Interviewer: What surface does this 86-residue minibinder cover on its target, a PTS EIIB type-1 domain-containing protein from the Terrabacteria group?

The target sequence is: MRDRALKFIEALGGIDNIEEIEGCITRLRGTVVDAGKVDLKKLKGLGIVGQPILMGKGIQIVVGTYAELIGTAINEIMRGK

The starting binder is: QSFEEFDKKVDKEMEQKKKDFEERYKEAEKQGGQQAQQAQQIYKKFNKSLNIFKNFRKKLKKKNKKSYKKIVTLYFFYFDLLLLQL

Structure prediction before any mutation:
Amino acid sequence: MRDRALKFIEALGGIDNIEEIEGCITRLRGTVVDAGKVDLKKLKGLGIVGQPILMGKGIQIVVGTYAELIGTAINEIMRGK
Amino acid sequence: QSFEEFDKKVDKEMEQKKKDFEERYKEAEKQGGQQAQQAQQIYKKFNKSLNIFKNFRKKLKKKNKKSYKKIVTLYFFYFDLLLLQL
Repeated sequence: MRDRALKFIEALGGIDNIEEIEGCITRLRGTVVDAGKVDLKKLKGLGIVGQPILMGKGIQIVVGTYAELIGTAINEIMRGK
Repeated sequence: QSFEEFDKKVDKEMEQKKKDFEERYKEAEKQGGQQAQQAQQIYKKFNKSLNIFKNFRKKLKKKNKKSYKKIVTLYFFYFDLLLLQL
């Protein structure tokens, strides 16, 4: 799970570009600092469902049934765990 | 994550999912023809499954909180697969 989380963080523009992120059922949702740093092509290569939604600084990514585990792993990395 | 916290998320995600389907359905209707016809079939499937889910959700909350999260997650995965067809 940590390896998947690192790939999502990289695609979102790095730890410093993620303001908030949470796994909700099948979806990762959150906000970024700079939407221009989000690599949509890299996100699509991570086995997501459909297209990521980037509206302003808001990001939504359908990732499937492991969304909460991925979101938890991302937050653990961001907190230095 | 408490049951109550997850249950609130289900409400929020249901409303977002309904909005996602409505937006995609209306866009497909603009295209007309076979795309509109396929979208009508998929949207009908979604609405039917959503009604079944709502009723089953009530039963799960009363009878089987242990399986609640897993089953809700599987329904939402199915909704996401339907959305991909739109």

Designer: It covers strands and neighboring loops, where the target presents hydrophobic I25 and V62, polar T26 and T65, and positive R27 and R29, with negative E68 on a nearby helix. The binder meets them with helices 1 and 3. All structures here, and all verdicts on binding, are computed rather than measured.

Interviewer: Binder Q16, in helix 1, grazes target R27 and R29, while D80, in helix 3, hydrogen-bonds to target T26 and rests against V62. Does Q16I/D80L improve, impair or maintain binding?

Designer: It likely impairs it greatly, and no reliable bound arrangement emerges. Leucine cannot make aspartate's hydrogen bond, a plausible cause, though Q16I may contribute.

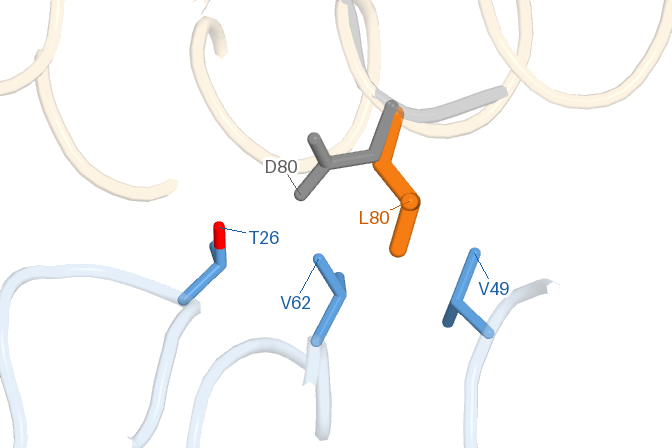
D80L overlaid on the earlier pose near target T26, V49 and V62, with the old side chain gray, the new orange and target residues blue. Throughout, dashed lines are the polar contacts of just the one model drawn; a bond that most other predictions lack is treated as absent in the text.

Interviewer: In helix 3, binder F76 touches target I25, and F77 lies against target G64 and T65. Is binding lower or higher after F76M/F77S?

Designer: Lower, by prediction, with the binder's placement uncertain. Little serine probably cannot cover the loop as a ring does.

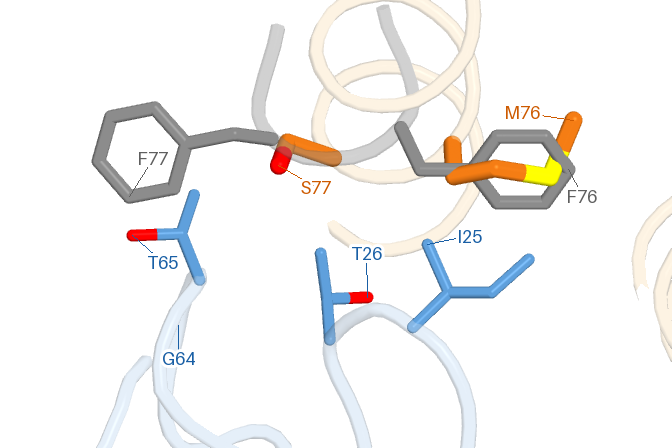
F76M/F77S beside target I25, T26, G64 and T65.

Interviewer: Binder E13 touches target C24 and I25 and forms salt bridges with R27 and R29; binder L84 skims target V49 and G50. Does E13R/L84V make the binder less sticky?

Designer: Yes, it is predicted to be far less sticky, with no dependable docking. Putting a positive charge opposite arginines plausibly turns attraction into repulsion.

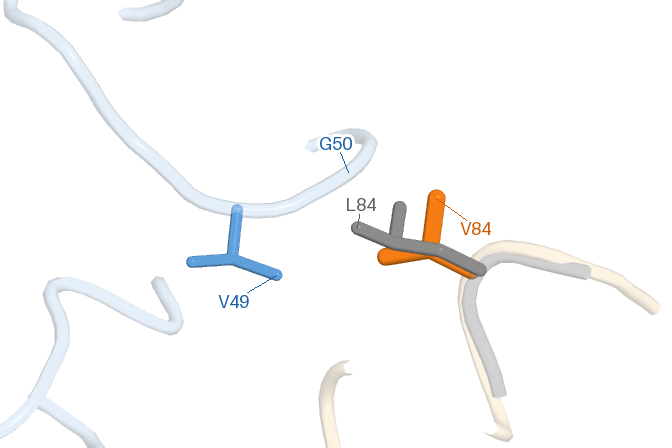
L84V overlaid on the earlier pose near target V49 and G50.

Interviewer: Binder K17 sits near the similarly charged target R27, and binder T73 contacts target I25 and T65. Does K17Y/T73N disrupt association?

Designer: Yes, modelled association weakens, and the new contacts are unresolved. The more polar asparagine may suit I25 poorly, but either substitution could be responsible.

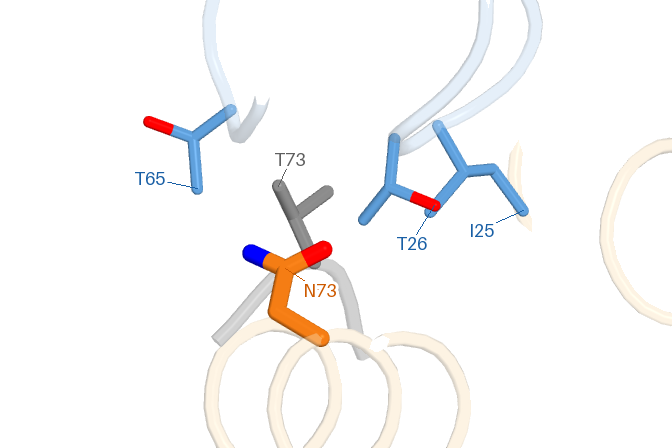
T73N beside target I25, T26 and T65.

Interviewer: Binder V10 brushes target I25, while Y43, in binder helix 2, has no lasting target contact. What is your estimate for V10T/Y43K?

Designer: It likely improves binding greatly, making this the best design so far. T10 still only brushes I25, and K43 has no steady partner. Elsewhere, binder D20, E23 and R24 gain packing against target Q60, M55 and I53 respectively, while binder E13 loses its bridge to R29 and T73 its packing on T65. The substituted residues' own contacts do not explain the gain.

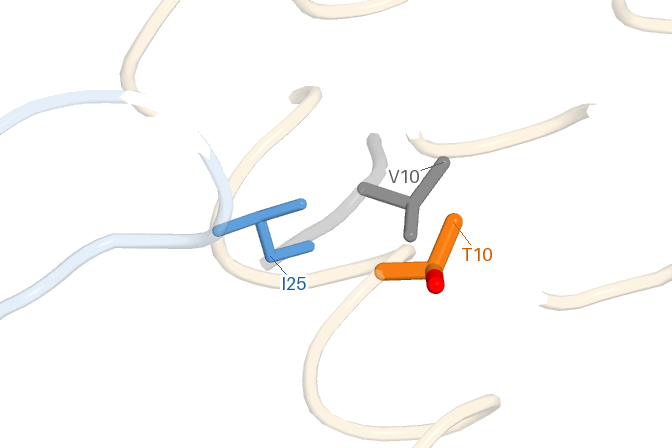
V10T beside target I25.

Interviewer: With that pair carried forward, binder K9 touches target I25 and bridges to E68, and binder F76 also meets I25. Is binding lower or higher after K9R/F76L?

Designer: Much lower, in the prediction. Both replacements keep those partners, but binder E13 loses target I25, and binder E23 loses target M55. Leucine may subtly alter the fit, though the cause is unclear.

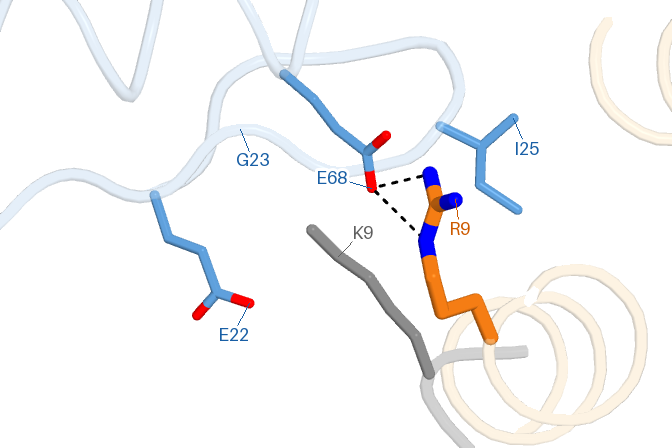
K9R beside target E22, G23, I25 and E68.

Interviewer: K9R/D80W changes that same lysine and the binder aspartate contacting target T26 and V62. Does the binder become less sticky?

Designer: Yes, expected binding falls steeply, without a credible complex. Bulky tryptophan probably fits badly where a small hydrogen-bond acceptor sits, consistent with the design containing D80L.

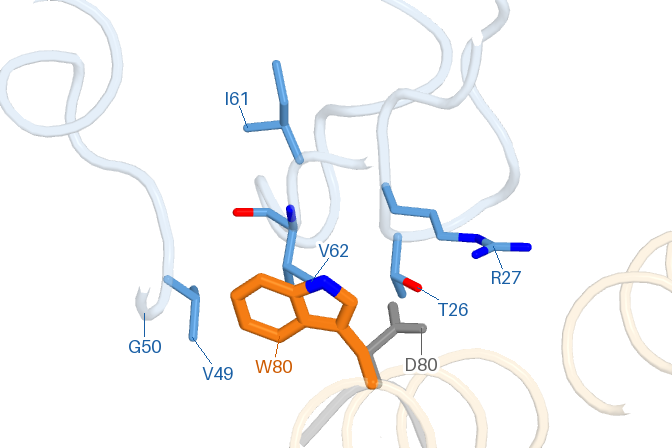
D80W overlaid on the earlier pose near target T26, R27 and V62.

Interviewer: Binder F6 rests on target I25, and binder K17 still faces target R27. Does F6W/K17D disrupt association?

Designer: Yes, computed association is weaker. D17 bridges to target R27 and R29, but W6 leaves I25 and merely grazes target E68. Binder E13 switches from R27 to R29, and binder D80 picks up R27. The new charge pairs may not repay the lost packing.

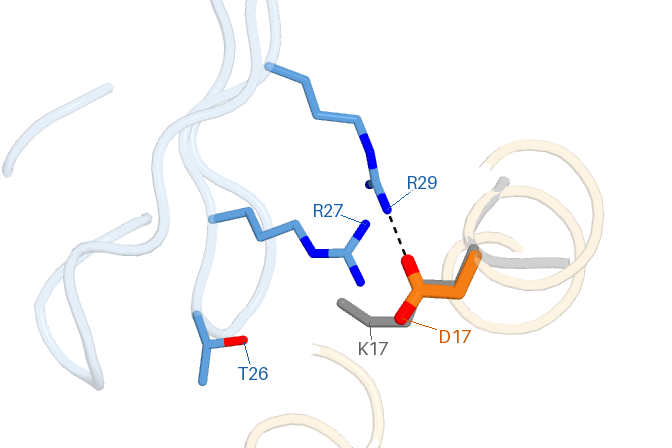
K17D beside target T26, R27 and R29.

Interviewer: Binder L84 now lies against target V49, I53 and V62, while binder K9 contacts I25 and E68. Would K9R/L84R improve, impair or maintain binding?

Designer: It likely improves it, and both substitutions are kept. R9 retains the E68 bridge, R84 lies along target V49, G50 and I53, and binder F77 gains target G64 and T65. Arginine's long chain may supply packing while its charged tip stays hydrated. K9R also appears in losing designs, which suggests, without proving, that L84R helps.

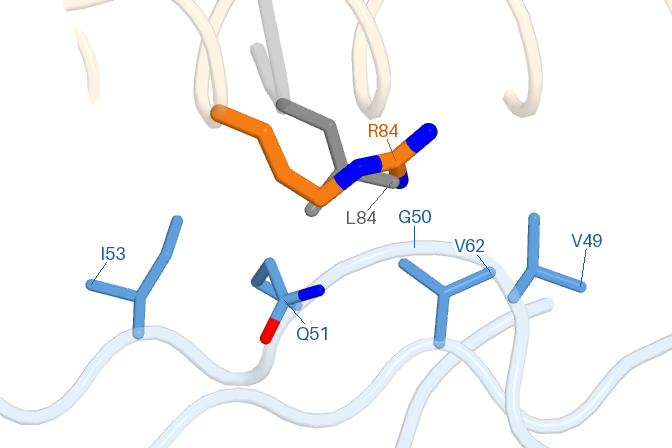
L84R beside target V49, G50, Q51, I53 and V62.

Interviewer: Binder R24 leans on target I53, and binder L83 only skims target R27, I53 and Q60. Is binding lower or higher after R24I/L83Y?

Designer: Predicted binding is far lower, with no trustworthy placement. Isoleucine may lack arginine's reach, or tyrosine may crowd the strands.

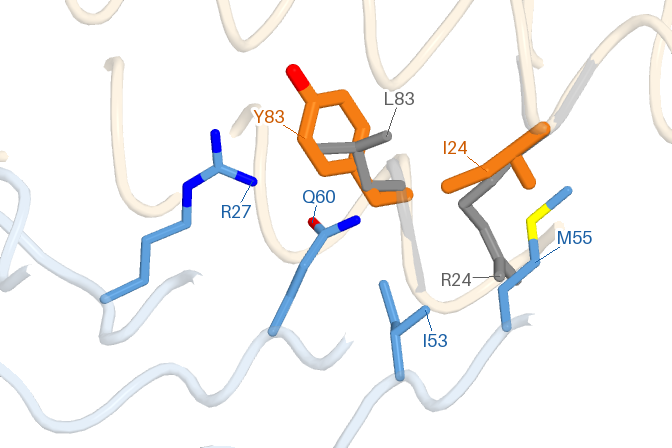
R24I/L83Y overlaid on the earlier pose near target R27, I53, M55 and Q60.

Interviewer: Binder D20 bridges to target R27 and R29 and touches Q60. With D20E/L83F, which also replaces that lightly engaged leucine, is the binder less sticky?

Designer: Yes, much less in the model, and its docking is uncertain. Charge is preserved, so extra length at 20 or another ring at 83 may be the problem.

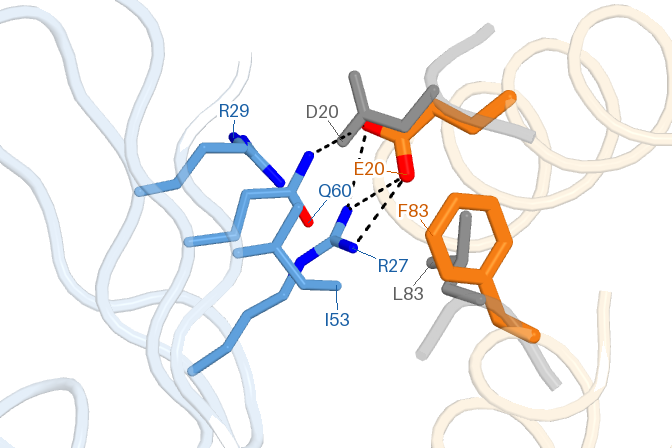
D20E/L83F beside target R27, R29, I53 and Q60.

Interviewer: Binder F77 covers target T26, V62, G64 and T65, and binder K17 remains near R27. Does K17R/F77E disrupt association?

Designer: Yes, severe disruption is predicted, leaving no clear contacts to read. Burying glutamate's charge on this uncharged patch is probably costly, and arginine keeps a positive charge at 17.

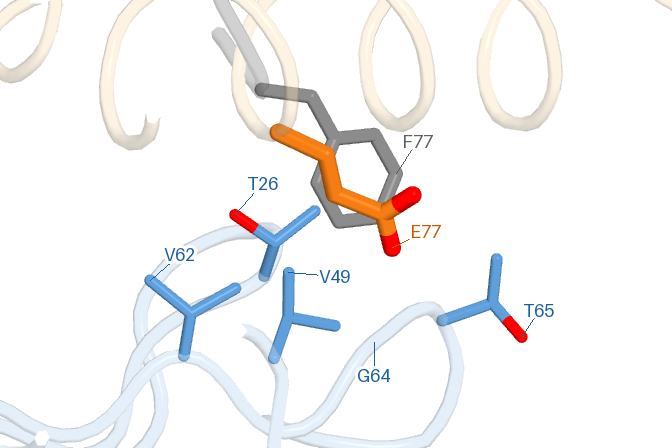
F77E beside target T26, V49, V62, G64 and T65.

Interviewer: K17L/R84Y replaces that lysine and the binder arginine lying along target V49, G50 and I53. How do you estimate binding responds?

Designer: It likely suffers greatly, with no convincing bound structure. Removing the like charge near R27 is not enough here; perhaps a rigid ring at 84 cannot follow the loop as arginine does.

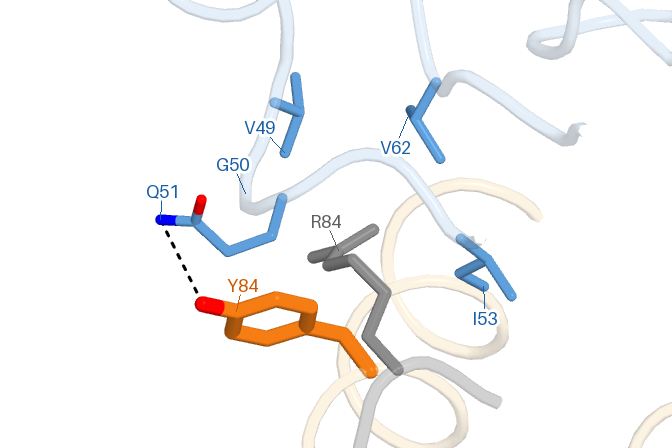
R84Y beside target V49, G50, Q51, I53 and V62.

Interviewer: Binder T73 now just brushes target I25, T26 and T65, while binder F76 sits against I25. Is binding lower or higher after T73Y/F76M?

Designer: Higher, by prediction, so this becomes the best design so far. Y73 settles against I25 and T65, and M76 keeps the I25 contact. Tyrosine plausibly fills space that threonine leaves open, with flexible methionine adapting beside it, though their contributions are not separated.

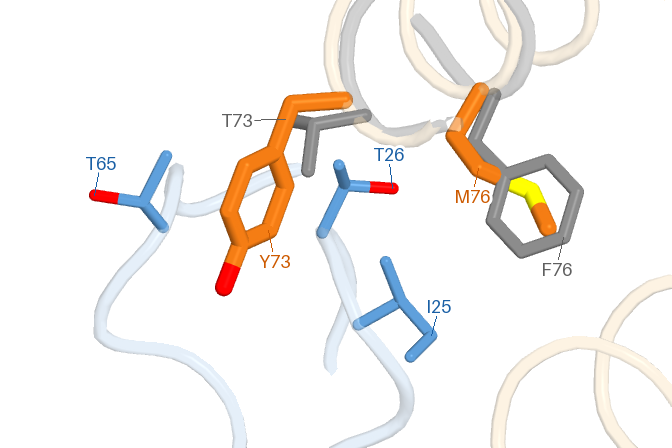
T73Y/F76M beside target I25, T26 and T65.

Interviewer: Binder Q16 now rests on target R29, and binder F77 still spans T26, V62, G64 and T65. Does Q16R/F77L leave the binder less sticky?

Designer: Yes, far less sticky, as modelled. L77 retains only T26. R16 bridges to target E22 but sits against positive R29, and binder K12 and D20 lose their bridges to E22 and R29 respectively. Reduced coverage and disturbed charge pairing could both matter.

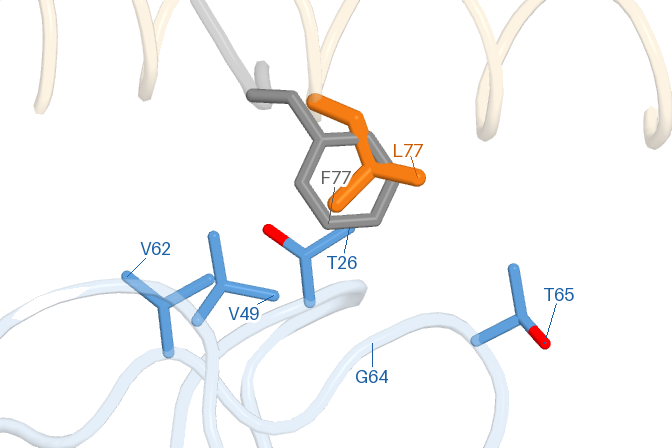
F77L beside target T26, V49, V62, G64 and T65.

Interviewer: Binder K8, in helix 1, has no persistent target partner. Does K8R/F77L, which removes the same ring, disrupt association?

Designer: Yes, computed association drops sharply, and the binder finds no reliable position. Since K8 makes no steady contact, this strengthens the inference that the ring at 77 matters.

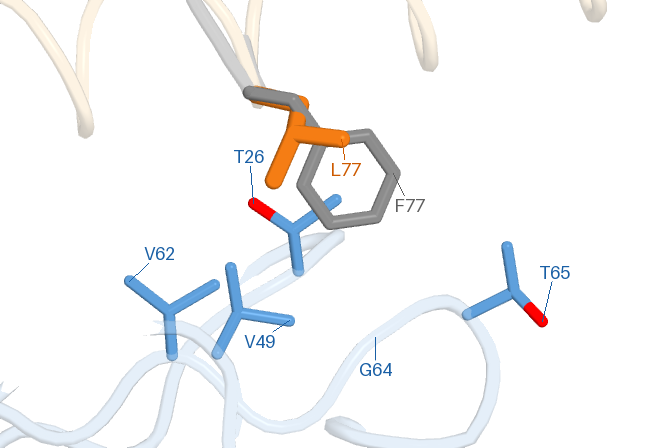
F77L near target T26, V49, V62, G64 and T65.

Interviewer: Binder S67, in helix 3, also lacks a steady partner, while Y73 touches target I25 and T65. Does S67N/Y73I improve, impair or maintain binding?

Designer: It likely maintains it, and the pair is not adopted. N67 stays unengaged, I73 keeps T65 but loses I25, and binder E23 loses target M55. Position 73 seems to tolerate a nonaromatic packing residue.

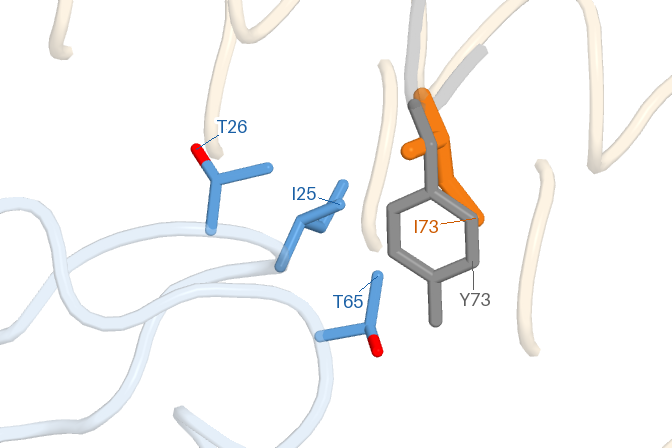
Y73I beside target I25, T26 and T65.

Interviewer: Binder K17 neighbors target R27, and binder R84 runs along target V49, G50, Q51 and I53. Is binding lower or higher after K17T/R84L?

Designer: Far lower, the prediction says. T17 hydrogen-bonds to R27, while L84 trades G50 and Q51 for target V62. Binder K12 also loses target E22, and binder R24 loses I53. Lost loop coverage may contribute, although every replacement of R84 comes with a change at 17.

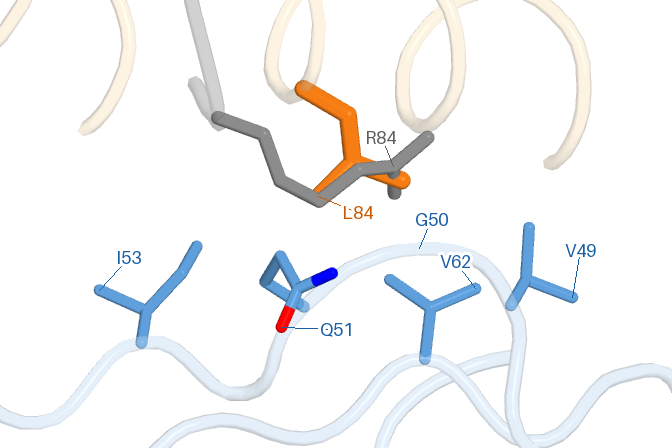
R84L beside target V49, G50, Q51, I53 and V62.

Interviewer: Binder R9 bridges to target E68, and binder E23 touches target M55. With R9K/E23K, does the binder become less sticky?

Designer: Yes, a large loss is expected, with no well-defined complex. Lysine at 9 reaches E68 in earlier designs, so the charge reversal at 23 is a suspect, but the contacts do not settle it.

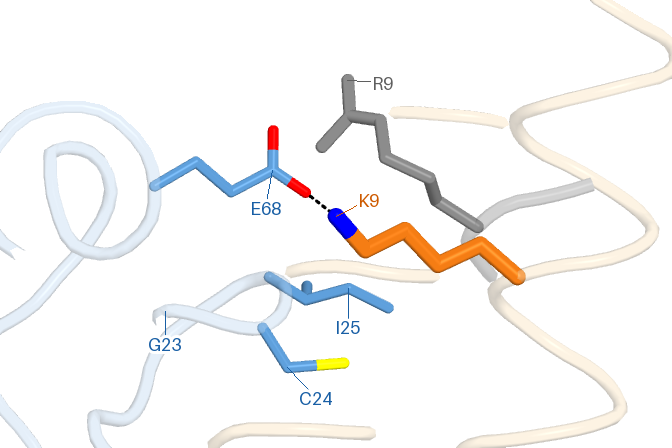
R9K beside target G23, C24, I25 and E68.

Interviewer: Which design comes out best overall?

Designer: The one carrying K9R/V10T/Y43K/T73Y/F76M/L84R, predicted to bind far better than the start, with a confidently modelled interface.

Its sequence is: QSFEEFDKRTDKEMEQKKKDFEERYKEAEKQGGQQAQQAQQIKKKFNKSLNIFKNFRKKLKKKNKKSYKKIVYLYMFYFDLLLRQL

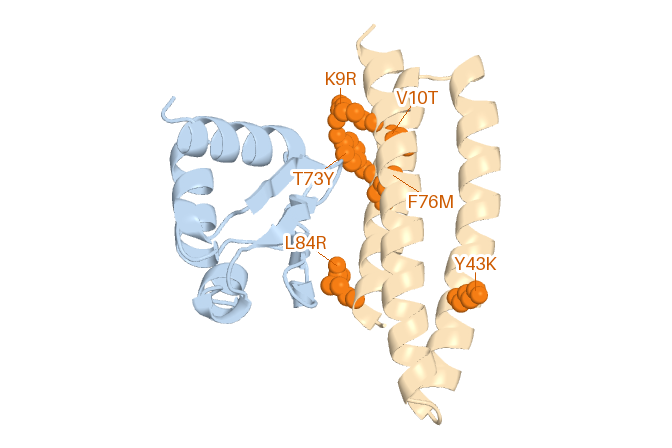
The final complex, with the target pale blue, the binder pale orange and side chains that differ from the start as orange spheres.

Interviewer: What does this target want from a binder?

Designer: The predictions favor complementary charges along binder helix 1: acidic E13 and D20 facing the target's R27 and R29 patch, and basic R9 and K12 facing target E68 and E22. Binder E23, R24 and E27 extend the packing over target M55 and I53. T10 and K43 are favored together, for unclear reasons.

On binder helix 3, they favor aromatic F77 across target T26, V62, G64 and T65, small polar D80 bonding to T26, and long R84 along the target's V49 to Q51 loop. Tyrosine or isoleucine suits binder position 73, alongside M76 against target I25.

They disfavor reversing the charge at binder 13 or 23, removing the ring at 77, putting hydrophobic residues at 80, and adding rings at 83. No design replacing K17 comes out ahead, despite its positive neighbor. Because the substitutions come in pairs, each single-position preference remains an inference.